User: The target is a bacterial HIT family protein.

Target sequence: MSGPPDKQFMIDCIFCRIASGELEASWVFEGPSAIAFLDLSPINPGHTLVIPRRHVTSFADMDPAEAHALMEVAQRVARCLKATLPGCEGVTLSLADGEVAGQEVPHTHFHVIPRHTNDHFGWRRLGQRAERSDLDATADRIREQLRSL

Starting antibody Fv, numbered sequentially along each chain: VH: QVQLQQSGPGLVKPSQTLSLTCGISGDSISSGVTLLNWLRQSPSRGLEWLGRTAADDGSDNDYAVSMKSRITINPDTSRNQFSLQLNSVTPEDTAVYYCARKSWNWDDPDDPMKDVWGRGTLVTVSS VL: QSVLTQPPSASGTPGQRVTISCSGSSSNIGNYAVNWYQQVPGKPPKLLIYYRGRRPSGVSDRFSGSKSGTSASLAISGLQSEDEADYYCEAWDDSLKAFVFGGGTKLTVL

Predicted complex (target, then binder):
Amino acid sequence: MSGPPDKQFMIDCIFCRIASGELEASWVFEGPSAIAFLDLSPINPGHTLVIPRRHVTSFADMDPAEAHALMEVAQRVARCLKATLPGCEGVTLSLADGEVAGQEVPHTHFHVIPRHTNDHFGWRRLGQRAERSDLDATADRIREQLRSL
Amino acid sequence: QVQLQQSGPGLVKPSQTLSLTCGISGDSISSGVTLLNWLRQSPSRGLEWLGRTAADDGSDNDYAVSMKSRITINPDTSRNQFSLQLNSVTPEDTAVYYCARKSWNWDDPDDPMKDVWGRGTLVTVSS
Amino acid sequence: QSVLTQPPSASGTPGQRVTISCSGSSSNIGNYAVNWYQQVPGKPPKLLIYYRGRRPSGVSDRFSGSKSGTSASLAISGLQSEDEADYYCEAWDDSLKAFVFGGGTKLTVL
Repeated sequence: MSGPPDKQFMIDCIFCRIASGELEASWVFEGPSAIAFLDLSPINPGHTLVIPRRHVTSFADMDPAEAHALMEVAQRVARCLKATLPGCEGVTLSLADGEVAGQEVPHTHFHVIPRHTNDHFGWRRLGQRAERSDLDATADRIREQLRSL
Repeated sequence: QVQLQQSGPGLVKPSQTLSLTCGISGDSISSGVTLLNWLRQSPSRGLEWLGRTAADDGSDNDYAVSMKSRITINPDTSRNQFSLQLNSVTPEDTAVYYCARKSWNWDDPDDPMKDVWGRGTLVTVSS
Repeated sequence: QSVLTQPPSASGTPGQRVTISCSGSSSNIGNYAVNWYQQVPGKPPKLLIYYRGRRPSGVSDRFSGSKSGTSASLAISGLQSEDEADYYCEAWDDSLKAFVFGGGTKLTVL
């Protein structure tokens, strides 16, 4: 069955222009399926973006092979940040899919963020404990949808 | 060995529409990441980039601001071609017109981008 | 007047190294890769150098490109008679929403 339309490049997308080499960036990694470069407004020094070369807006719409390649690069970057950056005690990997979730550039990207004690980055809102019956009902609905995929 | 073959009239009257076509052989127009360009060159203006389109459905375009009101670039995937239309031409539009295709293959780490040009078409706008 | 400024001519003798400059601004070369083209009379431009100084297959390693700030340079080492041609730089410009070319440099091999 056909997947989403194959939009290889979007002219108004700054990440497409970086991936093609047209727009300058501070490159960290260059591969056939994905690239990595530094965020211009880093949370902490070394904050890296990992993107697919193909223009894919939503992570949920990525080919599995592309998603695997993207994650592989993100993992390699995370390992390098932990090994290379002084004071890096951990790494946060974050991906927002959709404007409501905080995706500001409509081209899928992982944030790979070096972390250290008291760097004041994190969730604004804590979760609340849910009832087991509500969790089970939601899980049933999700499980049923996964079977139909 | 991708090649571009240009066609279209060499003489256009003022106020009419200049129409050129660029055919692609040796590869599909929609293969990979591909940007399809039109340019022109004249002694007085030198090389000018006119615009480009992504090689998918033609909905994604960049046109030079100076040309934006008069230019249309369209891919035609069924014919493996792309076209230029330039409306309301004047003698200042007289130039050699080129089509050019930039395409990327990142499996080639030494030379990931190919840049192929047509041979050029002299278009004279004569009153 | 071209947005990107090149000297109108350059010359050298066989075996020498020649450089051709290209001057721009923060709206073009400052943020965007510079492409270099060679044009022999009667033929279309041929790409010599593109992003990060890469050369297409088939282009001699005698050609190299570099940039610093808002300026770029094409270097030709071991100059040969067949290098006699016009040379153009190109970059995207954010203000004009277009690729812009330099006015060209006619290289003469003496």

Advisor: All structures and binding outcomes here are computed, and none has been checked by experiment.

User: Claim: H:Gly32Ser/L:Trp92Phe and the starting design bind about equally. True or false?

Advisor: True, as predicted. H:Ser32 in CDR-H1 only grazes the target's Gln8, as glycine does. In CDR-L3, phenylalanine lies against the target's Arg17 like tryptophan, so a smaller ring seems sufficient. The start remains the parent, the design to beat.

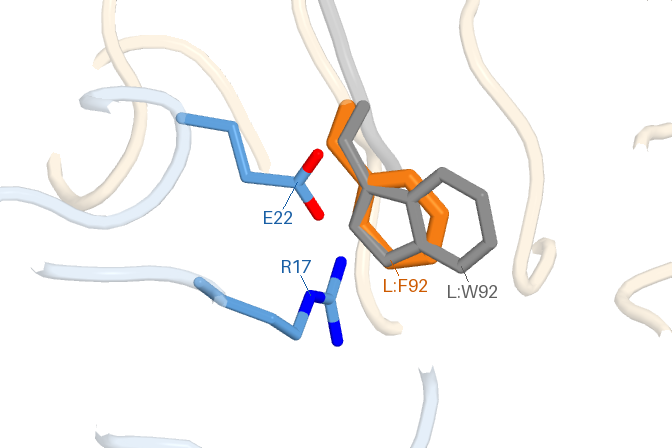
L:Trp92Phe near Arg17 and Glu22, with the old side chain gray, the new one orange and target residues blue. In every panel, a dashed line is a polar contact in that particular model; the text goes by what most predictions agree on, which may be fewer bonds.

User: Consider H:Leu35Ile. Does it raise, lower or preserve binding?

Advisor: It lowers predicted binding. Both side chains sit against the target's hydrophobic Phe9 and Ile11, but H:Asp60 now approaches the like-charged target Asp12. Isoleucine branches nearer the backbone and may fit this patch less comfortably. Leucine stays.

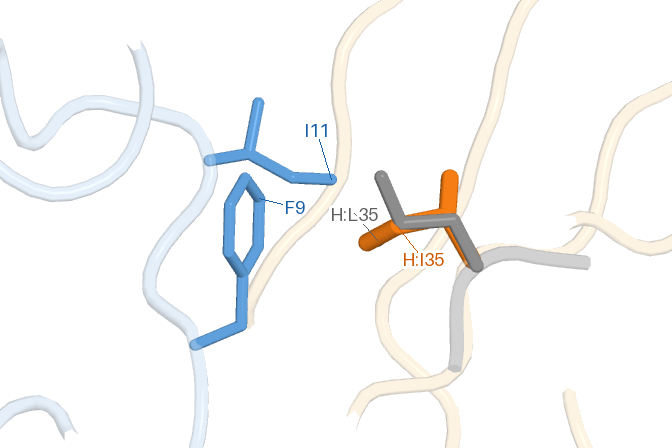
H:Leu35Ile beside the target's Phe9 and Ile11.

User: What verdict would you give L:Tyr32Asp/L:Tyr51Lys?

Advisor: Strongly unfavourable in the prediction. In the parent, L:Tyr32 of CDR-L1 rests on the target's Glu22 and Leu23, and L:Tyr51 of CDR-L2 covers its Gly21. With charges replacing both rings, no reliable complex emerges, and neither swap can be blamed individually.

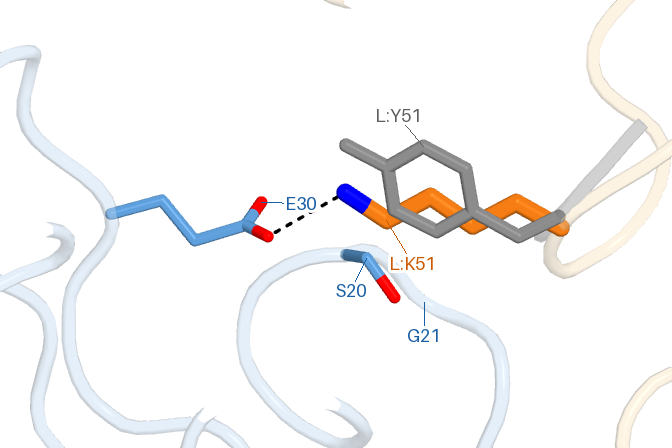
L:Tyr51Lys with the target's Ser20, Gly21 and Glu30.

User: Good or bad for binding: L:Tyr51Phe/L:Arg54Tyr?

Advisor: Very bad, as modelled. Position L:51 keeps its ring but loses the hydroxyl, while tyrosine cannot reproduce L:Arg54's salt bridge to the target's Glu30. Either loss could matter, and the variant's placement is too uncertain to show new contacts.

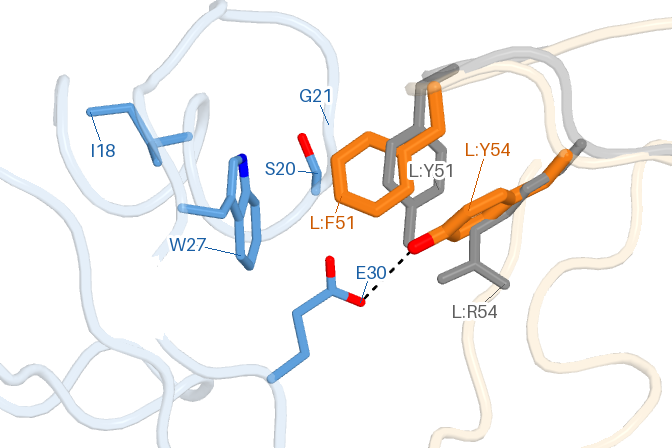
L:Tyr51Phe/L:Arg54Tyr among the target's Ile18, Ser20, Gly21, Trp27 and Glu30.

User: How would H:Leu35Val/L:Tyr51Gly change the interaction?

Advisor: It is predicted to weaken it greatly, leaving no dependable binding arrangement. Valine offers less reach toward the target's Phe9 and Ile11, and glycine removes the ring over its Gly21. Lost packing is a plausible cause, at either site or both.

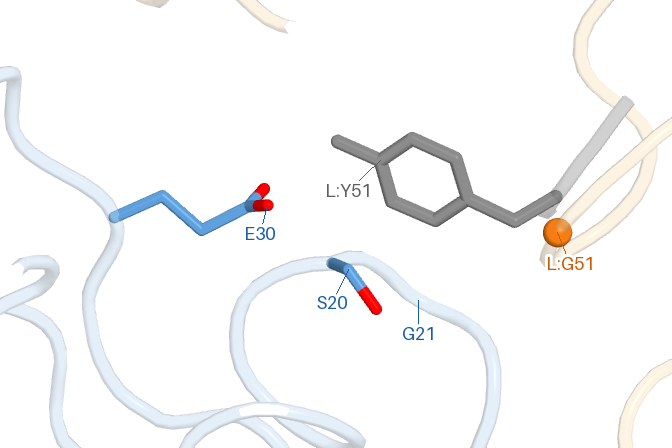
L:Tyr51Gly near the target's Ser20, Gly21 and Glu30.

User: Claim: L:Ala33Gly and the parent bind about equally. True or false?

Advisor: True, by prediction. This CDR-L1 residue hydrogen-bonds backbone to backbone with the target's Glu22, which glycine also manages. Elsewhere, H:Asp62 gains a salt bridge to target Arg17, while H:Trp104 loses its hydrogen bond to the backbone of target Ser20. The parent is unchanged.

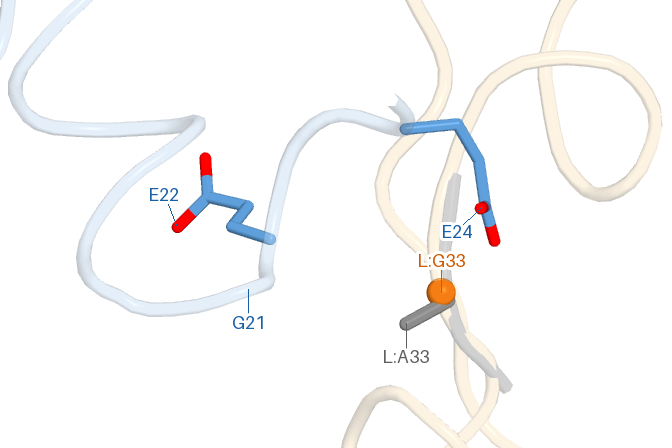
L:Ala33Gly alongside the target's Gly21, Glu22 and Glu24.

User: Does H:Trp106Tyr/L:Tyr32Val raise, lower or preserve binding?

Advisor: It sharply lowers expected binding. The parent's H:Trp106, in CDR-H3, leans on the target's Pro32 and Arg53, and L:Tyr32 on its Glu22 and Leu23. Both side chains shrink, perhaps sacrificing too much surface, and the model cannot place the variant convincingly.

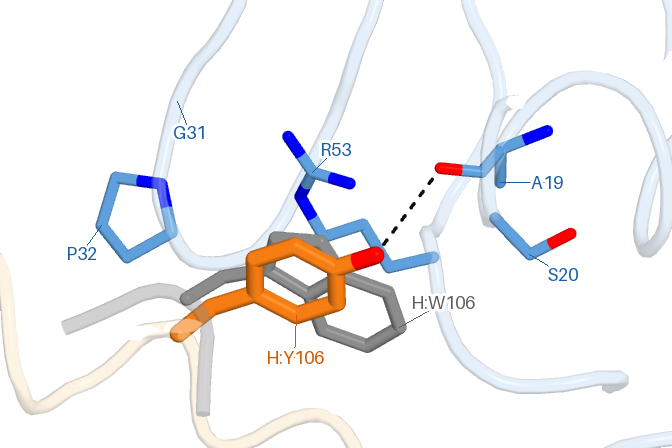
H:Trp106Tyr with the target's Ala19, Ser20, Gly31, Pro32 and Arg53.

User: What is your verdict on L:Trp92Tyr?

Advisor: Favourable; predicted binding goes up. Tyrosine keeps the contact with the target's Arg17, and H:Trp106 now also reaches its Ala19 and Ser20. Since phenylalanine brought no gain in its paired swap, the hydroxyl may help in these polar surroundings. This becomes the parent.

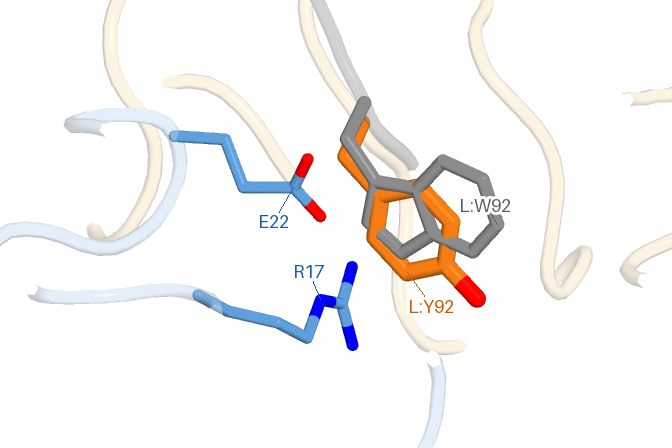
L:Trp92Tyr next to the target's Arg17 and Glu22.

User: Good or bad: L:Ala33Gly/L:Phe99Lys?

Advisor: Very bad in the model, which finds no trustworthy complex. In this parent, L:Ala33 both touches and hydrogen-bonds to the target's Glu22, while L:Phe99 in CDR-L3 just brushes it. Glycine alone was tolerated earlier, so suspicion falls on lysine or the combination, despite the opposite charge nearby.

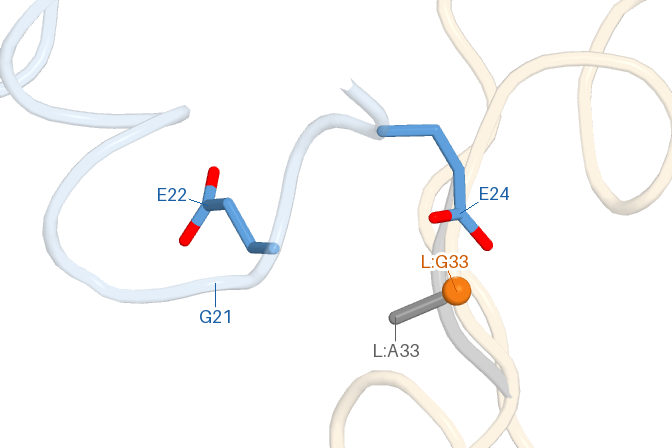
L:Ala33Gly overlaid on the parent's pose, with the target's Gly21, Glu22 and Glu24.

User: What would H:Ser59Ala/L:Tyr32Ser do to the interaction?

Advisor: Weaken it greatly, according to the prediction. Alanine gives up H:Ser59's hydrogen bond to the target's Lys7, and L:Ser32 trades packing on target Leu23 for a hydrogen bond to the Glu22 backbone. L:Tyr51 and L:Phe99 gain packing, but the H:Asp56 salt bridge to Lys7 goes, along with contacts from H:Leu35 to target Ile11 and H:Trp106 to target Ala19. The disruption appears widespread.

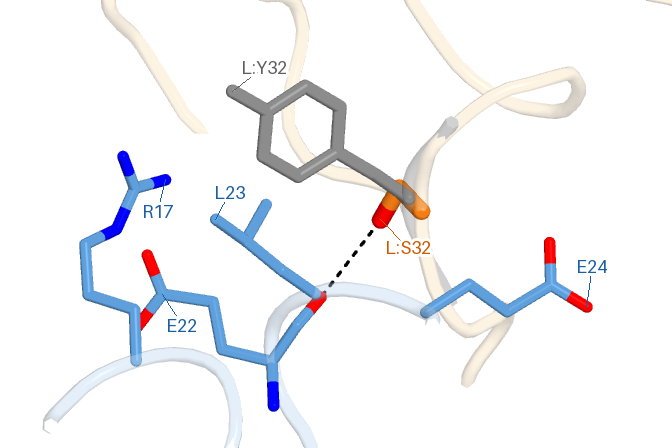
L:Tyr32Ser amid the target's Arg17, Glu22, Leu23 and Glu24.

User: Claim: H:Ser59Asn/L:Asn31Asp and the parent bind about equally. True or false?

Advisor: False; the variant is predicted to bind better and becomes the parent. H:Asn59 in CDR-H2 loses serine's hydrogen bond to the target's Lys7 and finds no lasting partner. L:Asp31 preserves the backbone hydrogen bond with target Glu24. These contacts do not explain the gain, and neither swap is tested alone.

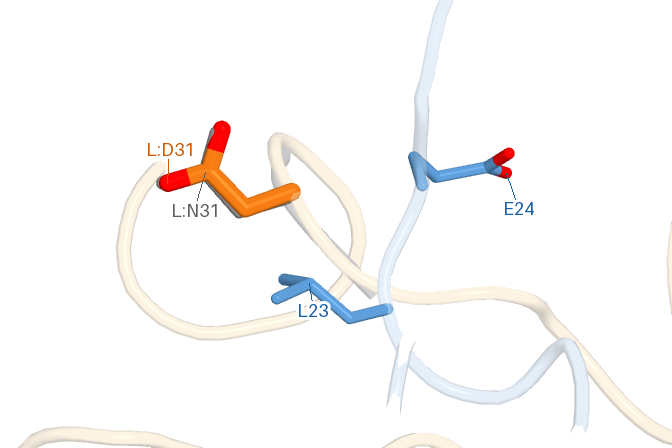
L:Asn31Asp by the target's Leu23 and Glu24.

User: Consider L:Tyr32Phe. Does binding rise, fall or hold?

Advisor: It holds, as computed. Phenylalanine rests on the target's Leu23 just as tyrosine does, suggesting that the ring matters and the hydroxyl is dispensable. The parent keeps tyrosine.

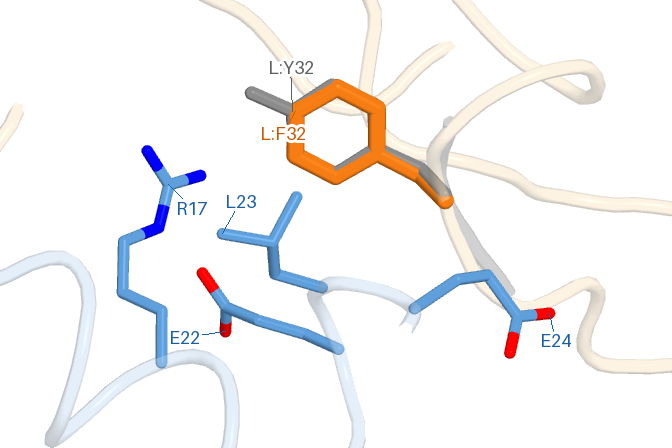
L:Tyr32Phe with the target's Arg17, Glu22, Leu23 and Glu24.

User: What verdict does L:Tyr32Asp get?

Advisor: Strongly unfavourable; predicted binding drops steeply. Aspartate abandons the target's Leu23 for a salt bridge with its Arg17, which L:Asp94 also engages. Meanwhile, H:Trp106 loses contact with target Ala19 and Ser20, and L:Ala33 stops packing against target Glu22. New charge pairs apparently cannot replace the ring, so tyrosine stays.

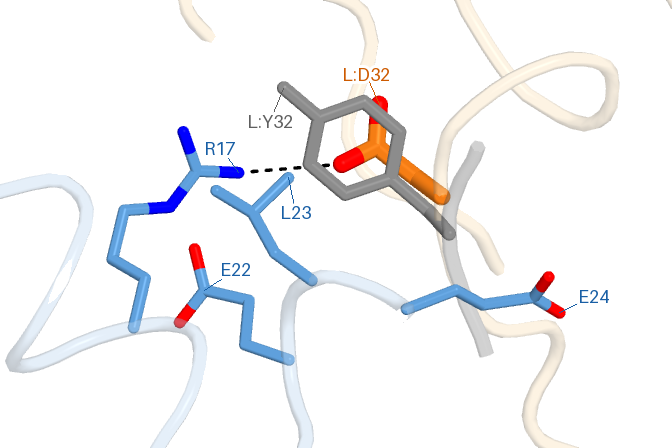
L:Tyr32Asp and the target's Arg17, Glu22, Leu23 and Glu24.

User: Good or bad for binding: H:Asp60Asn/L:Phe99Gly?

Advisor: Good, the prediction says, and both swaps are kept. H:Asn60 in CDR-H2 retains aspartate's packing on the target's Met10 and Ile11 and its hydrogen bond to the Ile11 backbone. It adds contact with target Lys7 and a hydrogen bond to the Phe9 backbone, plausibly because an amide can donate as well as accept.

L:Gly99 gives up a marginal touch on target Glu22, while L:Tyr32 and L:Tyr92 now press against that residue, perhaps using the freed room. H:Asp56 also packs against Lys7. The credit cannot be divided between the swaps.

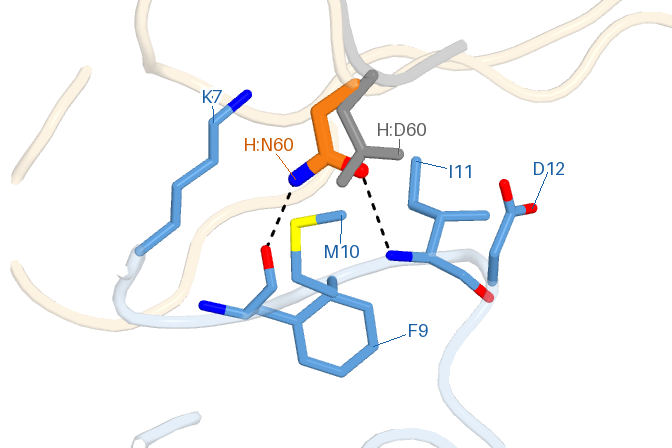
H:Asp60Asn with the target's Lys7, Phe9, Met10, Ile11 and Asp12.

User: Which design comes out best, and what does this target want?

Advisor: The best carries H:Ser59Asn/H:Asp60Asn/L:Asn31Asp/L:Trp92Tyr/L:Phe99Gly. It is predicted to bind far better than the start, with a confidently modelled interface.

Its sequence: VH: QVQLQQSGPGLVKPSQTLSLTCGISGDSISSGVTLLNWLRQSPSRGLEWLGRTAADDGNNNDYAVSMKSRITINPDTSRNQFSLQLNSVTPEDTAVYYCARKSWNWDDPDDPMKDVWGRGTLVTVSS VL: QSVLTQPPSASGTPGQRVTISCSGSSSNIGDYAVNWYQQVPGKPPKLLIYYRGRRPSGVSDRFSGSKSGTSASLAISGLQSEDEADYYCEAYDDSLKAGVFGGGTKLTVL

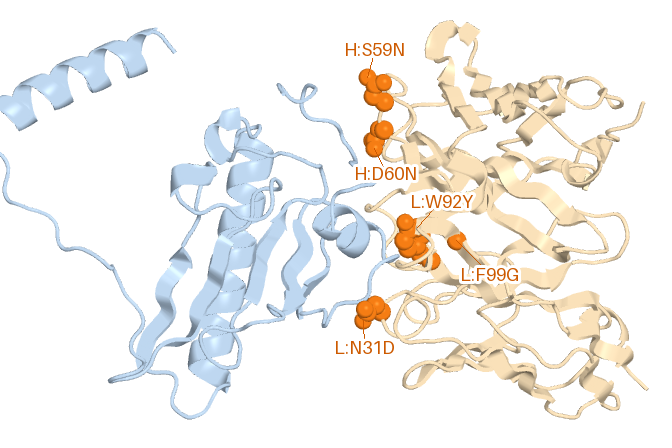
The whole final complex, with the target pale blue, the binder pale orange and side chains that differ from the start as orange spheres.

Along the target's Lys7 to Ile11 loop, the predictions favor leucine at H:35, aspartate at H:56 and, together with glycine at L:99, asparagine at H:60. Around target Arg17 to Glu24, they favor tyrosine at L:92, which ends up hydrogen-bonded to Arg17, an aromatic ring at L:32, and backbone pairing through L:31 and L:33.

H:Trp106, L:Tyr51 and L:Arg54 look worth keeping, though each is changed only in paired swaps. The final model also has salt bridges from H:Arg52, H:Asp62, L:Arg52 and L:Lys67 to the target's Glu22, Arg17, Glu30 and Glu24, respectively.

The predictions argue against beta-branched residues at H:35, small or charged ones at L:32 and, less certainly, lysine at L:99. Above all, they discourage trading aromatic packing on the target's Leu23 for a new polar contact.